The binder covers a largely helical surface of a bacterial SCP2 domain-containing protein, where exposed hydrophobic side chains are bordered by polar and charged ones. It is an antibody Fv, with residues marked HC (heavy chain) or LC (light chain) and numbered sequentially along each chain; unmarked residues belong to the target. Every structure and outcome here is predicted, and none rests on a binding measurement.

Target sequence: MKMAFTSVKEIFAKMPEAFDRGAAAGLNAVIQFNIEGDEGGDWYAVIKDQTCTVSEGVHDSPTLSLRMADKNWIALCKGELNAVFAFMSGKLKAKGDIMLAQRMTKLFSIG

Starting design: VH: EVQLVQSGAEVKKPGASVKVSCKASGYNIIEESHHWVRQAPGQGLEWIGYIFLLFGTITYARKFQGRVTMTADTSTSTVYMELSSLRSEDTAVYYCARTREDGGGATAYWGQGTLVTVSS VL: DVQVTQSPSSLSASVGDRVTITCRSSQSNTKKKGNVVLSWYLHKPGKAPQLLIYEASNRASGVPDRFSGSGSGTDFTLTISSLQPEDFATYYCQQSSPNSYTFGQGTKVEIK

Predicted structure:
Amino acid sequence: MKMAFTSVKEIFAKMPEAFDRGAAAGLNAVIQFNIEGDEGGDWYAVIKDQTCTVSEGVHDSPTLSLRMADKNWIALCKGELNAVFAFMSGKLKAKGDIMLAQRMTKLFSIG
Amino acid sequence: EVQLVQSGAEVKKPGASVKVSCKASGYNIIEESHHWVRQAPGQGLEWIGYIFLLFGTITYARKFQGRVTMTADTSTSTVYMELSSLRSEDTAVYYCARTREDGGGATAYWGQGTLVTVSS
Amino acid sequence: DVQVTQSPSSLSASVGDRVTITCRSSQSNTKKKGNVVLSWYLHKPGKAPQLLIYEASNRASGVPDRFSGSGSGTDFTLTISSLQPEDFATYYCQQSSPNSYTFGQGTKVEIK
Repeated sequence: MKMAFTSVKEIFAKMPEAFDRGAAAGLNAVIQFNIEGDEGGDWYAVIKDQTCTVSEGVHDSPTLSLRMADKNWIALCKGELNAVFAFMSGKLKAKGDIMLAQRMTKLFSIG
Repeated sequence: EVQLVQSGAEVKKPGASVKVSCKASGYNIIEESHHWVRQAPGQGLEWIGYIFLLFGTITYARKFQGRVTMTADTSTSTVYMELSSLRSEDTAVYYCARTREDGGGATAYWGQGTLVTVSS
Repeated sequence: DVQVTQSPSSLSASVGDRVTITCRSSQSNTKKKGNVVLSWYLHKPGKAPQLLIYEASNRASGVPDRFSGSGSGTDFTLTISSLQPEDFATYYCQQSSPNSYTFGQGTKVEIK
């Protein structure tokens, strides 16, 4: 799925609406997003009890941290950047529970 | 620290298959994509395909679809490329390569190469 | 399929010369930003290829600063500002996308 938004803040504000509750059965995780660039900033998503909440800031103990440029994050969410290619090419960097990264496309319909 | 060590040279007859191995060390092969590239005598570099285990993604160059199979064994940290229905023009040095972490699809880590000779 | 054409196919140069190699890619579905990247490699007989430039303009680790890359869209350039004896080799550009990692045909840089 691609999001129709064009700013980093707007994407994170709408991220809970993109969340697939069924894909999150049994999952407790904190996903930290470190977005670089002029629209950059830090956000984290807490996934618990098949719900997702998104907050601005840095979480103390993320399960997975994702880092990328603001322009790449926007392009990814708009479907202009292929998610597997972004990860494979280093445009999306991940640290922590890497196996959670493979679930990300099912959790948030990011393509 | 990152190392890719390939299997030794092979001599094959036309119509046979060859399976080249690439043993990785210094990282988890699930987390990185691996490419295969060859160079025939007097020719340029030719991309064959990649395997990216994390996402279960395998992609072959159109020229090789139907003749190439890429697999991996995570227990031995080894990736494989098998080329079937060999022809004399498949005589080449075959390289495995891993992408760098920070650069758009570029391969920074290379195996030493495996010479495959196909002769009648 | 993406087509990638290098120019020239070969050149002769002396130590100290400025060398410029160009790479042009075909445009297919090119409106998808970020899904296409370009890199440059050096290759000598008997050795594995060596990455020089990634994402069009970034030097790989350990690559001397006489190597630079530039360009965008479909046209890219590798420049060697002052050719050294170890730089006589064949150079390849590669355009990478989700389904294609196409090398140019190569540019052989030979001693004059």

The starting design is the first lead, and changes carry forward only when a variant replaces the current lead.

## Variant 1

HC E31M alters a contact with I98, HC F55Y a ring against V84, F87 and Q102, and LC N35S an amide that touches L81 and hydrogen-bonds to the E80 and N82 backbone. The variant is a far poorer predicted binder. It cannot be placed reliably on the target, so contacts offer no explanation.

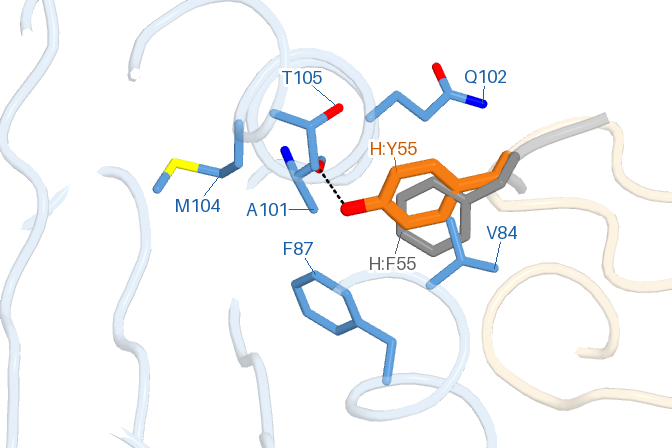
HC F55Y near V84, F87 and Q102, with the old side chain gray, the new one orange and target residues blue. These views use one predicted model apiece and draw its polar contacts as dashes; some don't hold up in repeat predictions, and the text doesn't count them.

## Variant 2

LC G34P replaces a glycine grazing L81, F85 and K91, LC S97T a serine grazing F85, and LC Y101F a tyrosine against M88. Together they are expected to enhance affinity greatly, and the variant becomes the current lead. LC P34 rests on L81, LC F101 meets both F85 and M88, and LC T97 stays peripheral. HC D102 gains a salt bridge to K93, and HC G103 a backbone hydrogen bond to S89. A stiffer loop and better nonpolar packing may both contribute.

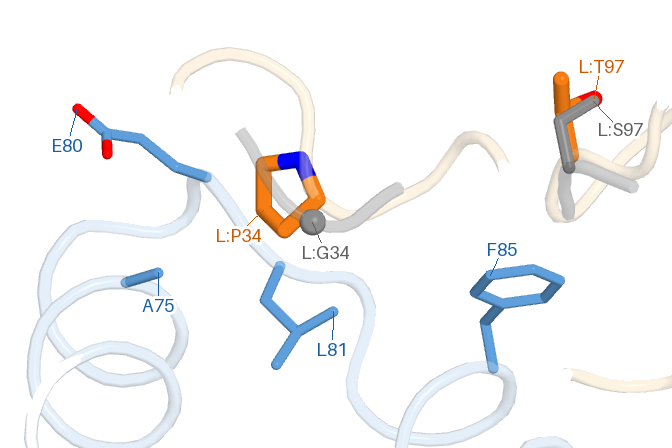
LC G34P and LC S97T with L81 and F85.

## Variant 3

HC I30P changes a residue skimming M99, HC F52Y adds a hydroxyl against V84, F87 and M88, and LC N35S removes the amide bonded to E80 and N82. The result is inferior by the score. HC Y52 keeps its partners, but HC P30 and LC S35 make no lasting contact. Serine is probably too short to reach the target backbone.

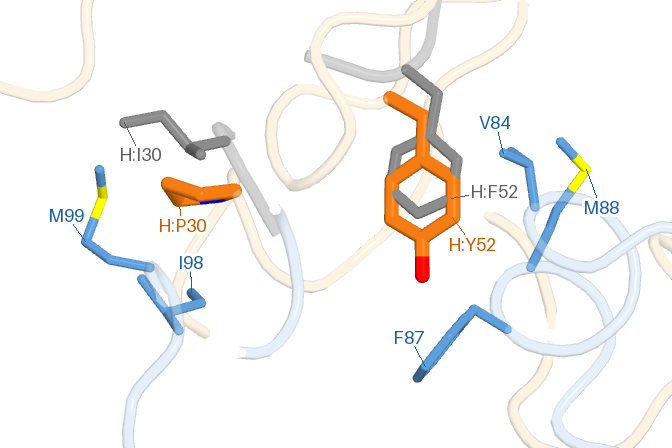
HC F52Y and HC I30P with V84, F87, M88 and M99.

## Variant 4

HC Y50S, LC P34L and LC S96R alter residues lying against M88, L81 and F85, respectively. This combination is expected to reduce affinity. LC R96 retains F85 and hydrogen-bonds to the M88 backbone, but HC S50 disengages and LC L34 only brushes the surface. CDR-H3 also loses its bonds to S89 and K93, and these losses seem to outweigh the gain.

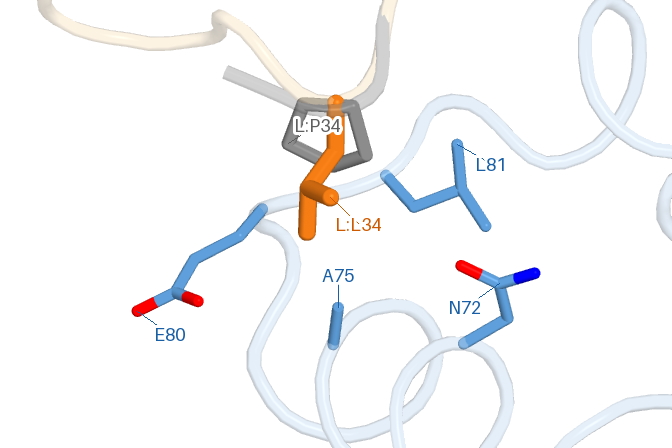
LC P34L with N72, A75, E80 and L81.

## Variant 5

HC S33R and HC Y50F both change residues touching M88. By the score, the pair is far inferior to the current lead. No dependable complex emerges, although a bulky charged arginine could plausibly crowd the methionine.

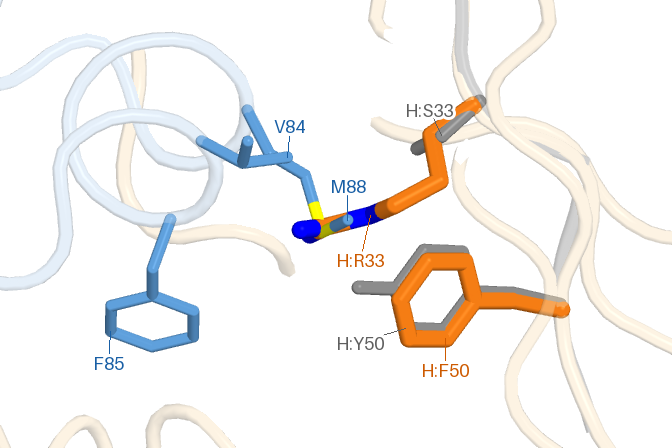
HC S33R and HC Y50F, overlaid on the current lead's pose, with V84, F85 and M88.

## Variant 6

HC Y50D exchanges the ring on M88 for an acid, while LC P34T replaces the proline on L81. A poorer predicted binder results. LC T34 contacts A75 and L81 and bonds to the E80 backbone, but HC D50 scarcely reaches M88. The bonds from HC D102 to K93 and HC G103 to S89 disappear, as does LC N35 packing against N82. Aspartate, like serine, probably cannot cover methionine as a ring does.

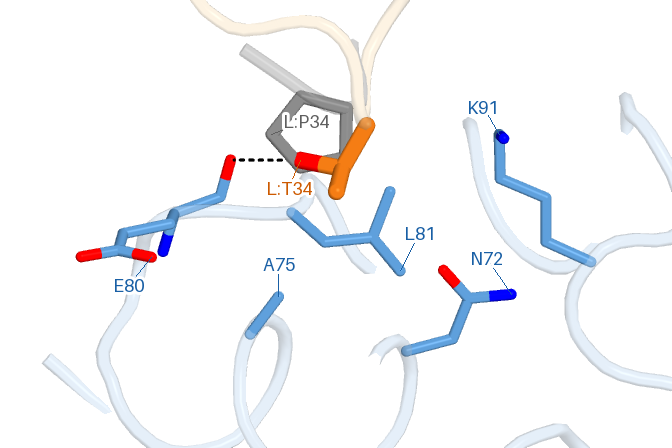
LC P34T with A75, E80 and L81.

## Variant 7

HC E101R reverses the charge of a CDR-H3 residue with no stable contact, and LC E55D shortens the acid paired with K91. This is a better predicted binder and becomes the current lead. HC R101 lies against F87 and M88, while the K91 salt bridge and the CDR-H3 bonds to S89 and K93 vanish. Packing by arginine's long side chain may more than repay those polar links, though neither change is tested alone.

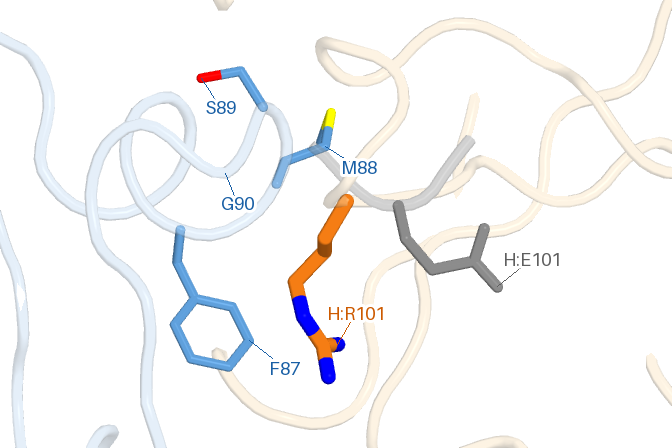
HC E101R with F87, M88, S89 and G90.

## Variant 8

HC G104Q adds a side chain where glycine grazes S89, and LC P98S replaces a proline against N82 and F85. The changes are expected to reduce affinity sharply. HC Q104 finds no partner, and LC S98 keeps only F85. HC L54 gains packing against Q102, but HC R101 loses F87 and LC F101 loses F85, suggesting that the glycine or proline helps shape the central loops.

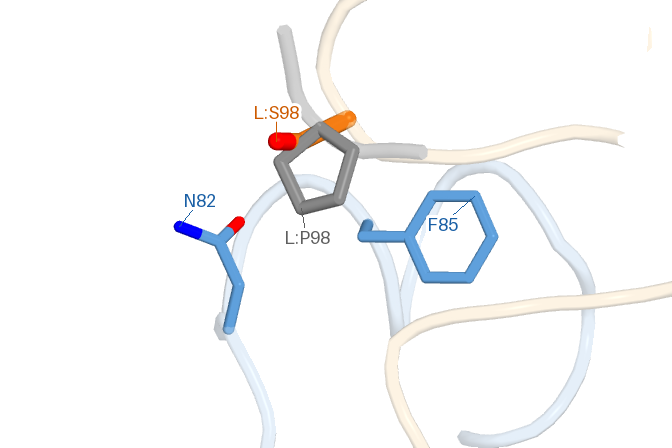
LC P98S with N82 and F85.

## Variant 9

LC D55I changes a residue without a steady partner, and LC F101R replaces the ring on F85 and M88. The variant proves far inferior by the score. Its placement is uncertain, but burying a charge against these hydrophobic residues is a likely cost.

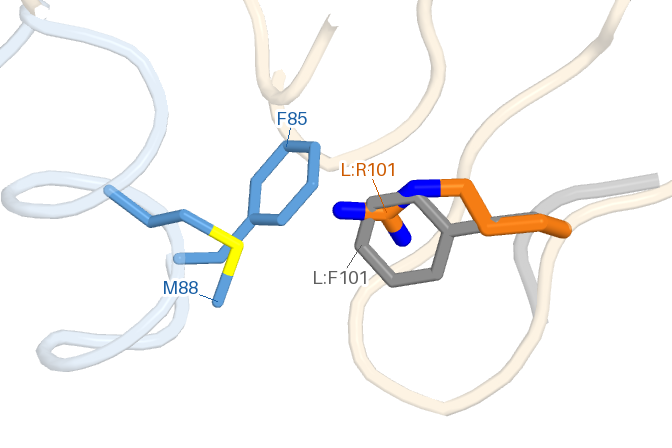
LC F101R with F85 and M88.

## Variant 10

HC S33G removes a small side chain touching M88, and LC V36D puts an acid where valine skims F85. Affinity is expected to fall. HC G33 loses M88, while LC D36 stays marginal. Either lost packing or a charge beside the phenyl ring could be responsible.

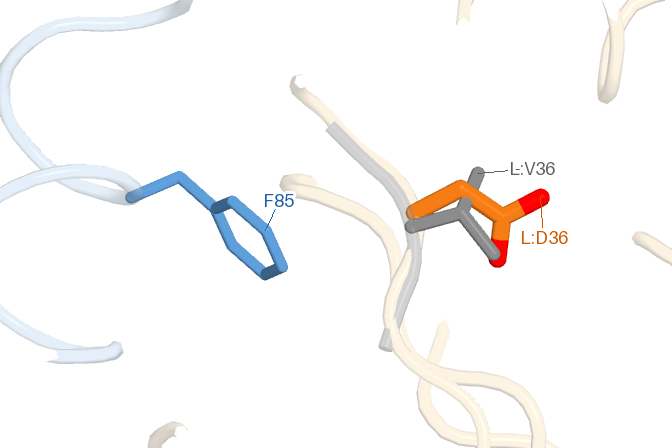
LC V36D with F85.

## Variant 11

HC L54N replaces a leucine against F87, I98 and M99, while HC T57R and HC R100V alter residues grazing V84 and M88, respectively. This is a much poorer predicted binder. HC R57 now rests on V84 and HC V100 remains peripheral, but HC N54 makes only a backbone hydrogen bond to Q102. Uncovering the leucine's hydrophobic patch is the likeliest cause.

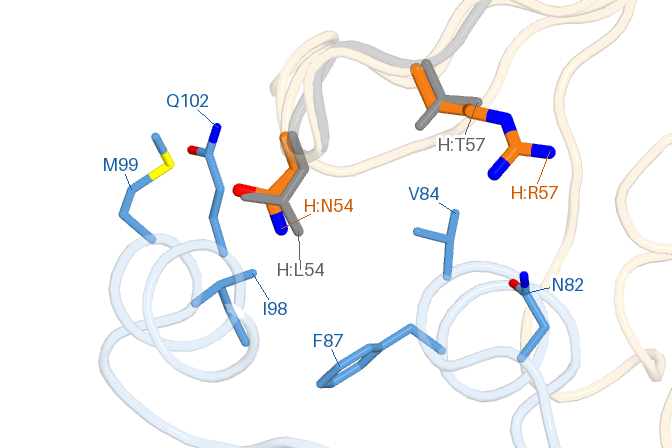
HC L54N and HC T57R with V84, F87, I98, M99 and Q102.

## Variant 12

HC H35Y and LC V36L enlarge residues in faint contact with M88 and F85, respectively, and LC N35R replaces the amide bonded to E80 and N82. The set is markedly inferior by the score. LC R35 keeps L81 but trades the backbone bonds for a salt bridge with E80. HC Y35 only brushes M88, LC L36 grazes K91, and LC P34 leaves L81. The larger residues may displace CDR-L1.

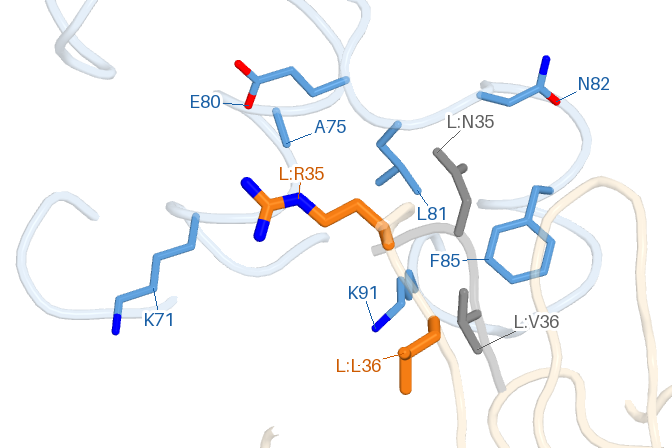
LC N35R and LC V36L with E80, L81, N82, F85 and K91.

## Variant 13

HC T57W introduces a large ring where threonine skims V84, and LC N35R again replaces the amide bonded to the target backbone. A large reduction in affinity is expected. No trustworthy arrangement is found, leaving the cause unresolved.

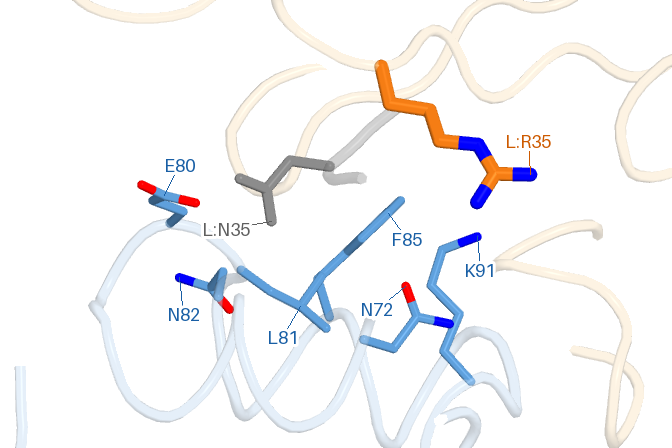
LC N35R, overlaid on the current lead's pose, with E80, L81 and N82.

## Variant 14

HC G104L replaces the glycine near S89, and LC N35M makes the partner of E80, L81 and N82 nonpolar. The variant is a poorer predicted binder than the current lead. HC L104 has no stable contact, LC M35 retains only L81, and LC P34 loses its packing there. Methionine's inability to reproduce the amide's hydrogen bonds probably contributes.

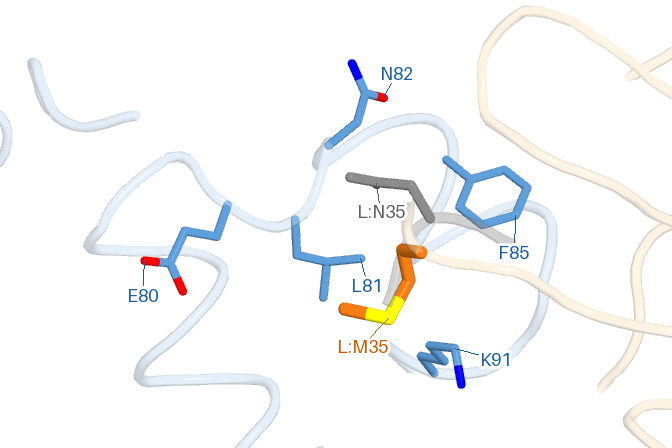
LC N35M with E80, L81 and N82.

## Variant 15

HC F52D removes the ring on V84, F87 and M88, LC V37Y enlarges a residue against F85, and LC F101L shrinks one spanning F85 and M88. By the score, the result is greatly inferior. The complex cannot be modelled with confidence, though an acid at the hydrophobic centre is a plausible liability.

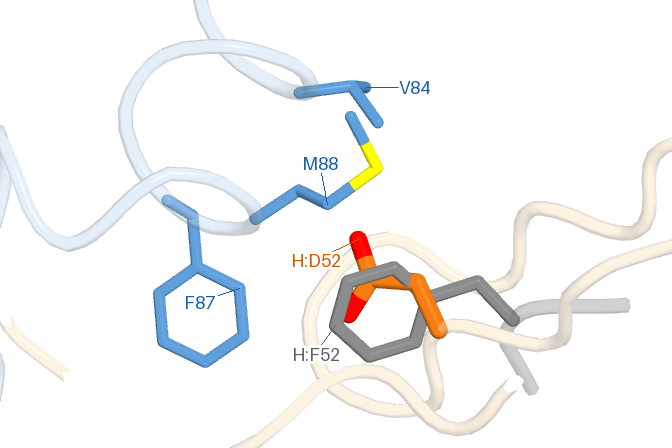
HC F52D with V84, F87 and M88.

## Variant 16

HC E31L replaces a glutamate against I98, and HC E32Y one with no consistent contact. The pair is expected to reduce affinity. HC L31 still meets I98, HC Y32 stays unengaged, and HC G104 regains its backbone bond to S89. These contacts do not explain the decline.

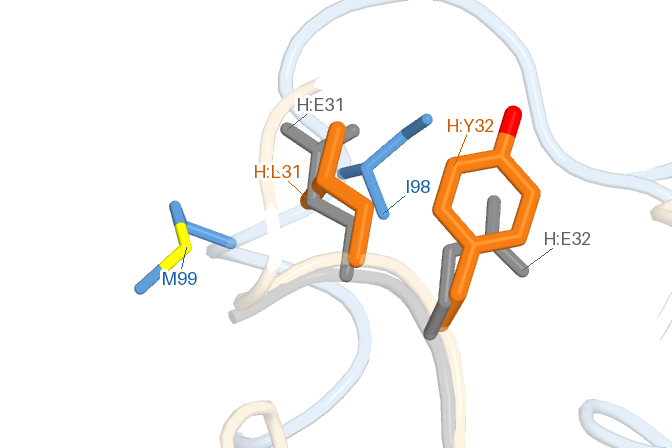
HC E31L and HC E32Y with I98 and M99.

## The final design and the target's preferences

Variant 7 is the best design overall, carrying HC E101R with LC G34P, LC E55D, LC S97T and LC Y101F. It is a far better predicted binder than the start, with an interface modelled at moderate confidence.

Final design: VH: EVQLVQSGAEVKKPGASVKVSCKASGYNIIEESHHWVRQAPGQGLEWIGYIFLLFGTITYARKFQGRVTMTADTSTSTVYMELSSLRSEDTAVYYCARTRRDGGGATAYWGQGTLVTVSS VL: DVQVTQSPSSLSASVGDRVTITCRSSQSNTKKKPNVVLSWYLHKPGKAPQLLIYDASNRASGVPDRFSGSGSGTDFTLTISSLQPEDFATYYCQQSTPNSFTFGQGTKVEIK

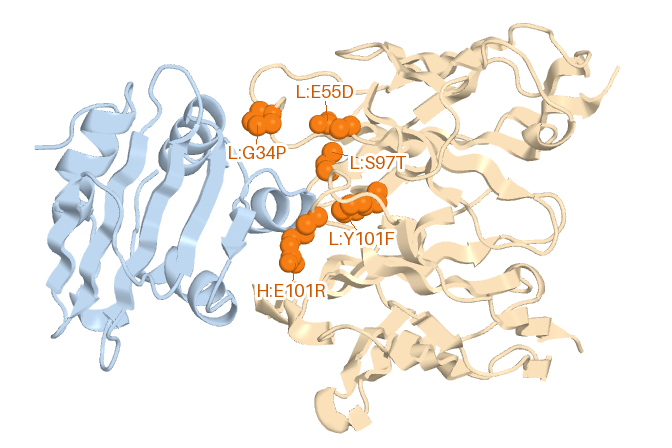
The final complex, with the target pale blue, the binder pale orange and side chains that differ from the start as orange spheres.

The predictions favor broad nonpolar coverage of V84, F85, F87 and M88, although grouped changes make each position's role an inference. That means aromatic rings at HC 50, HC 52, HC 55 and LC 101, leucine at HC 54 reaching toward I98 and M99, and a small serine at HC 33. Arginine at HC 101 appears to add useful packing. Beside L81, N82 and F85, the preference is for prolines at LC 34 and LC 98, valine at LC 37, and asparagine at LC 35 to hydrogen-bond with the target backbone.

The salt bridges to K91 and K93 seem dispensable. The predictions argue against exchanging central hydrophobic residues for charged or small polar ones, crowding M88, and giving up the LC N35 amide.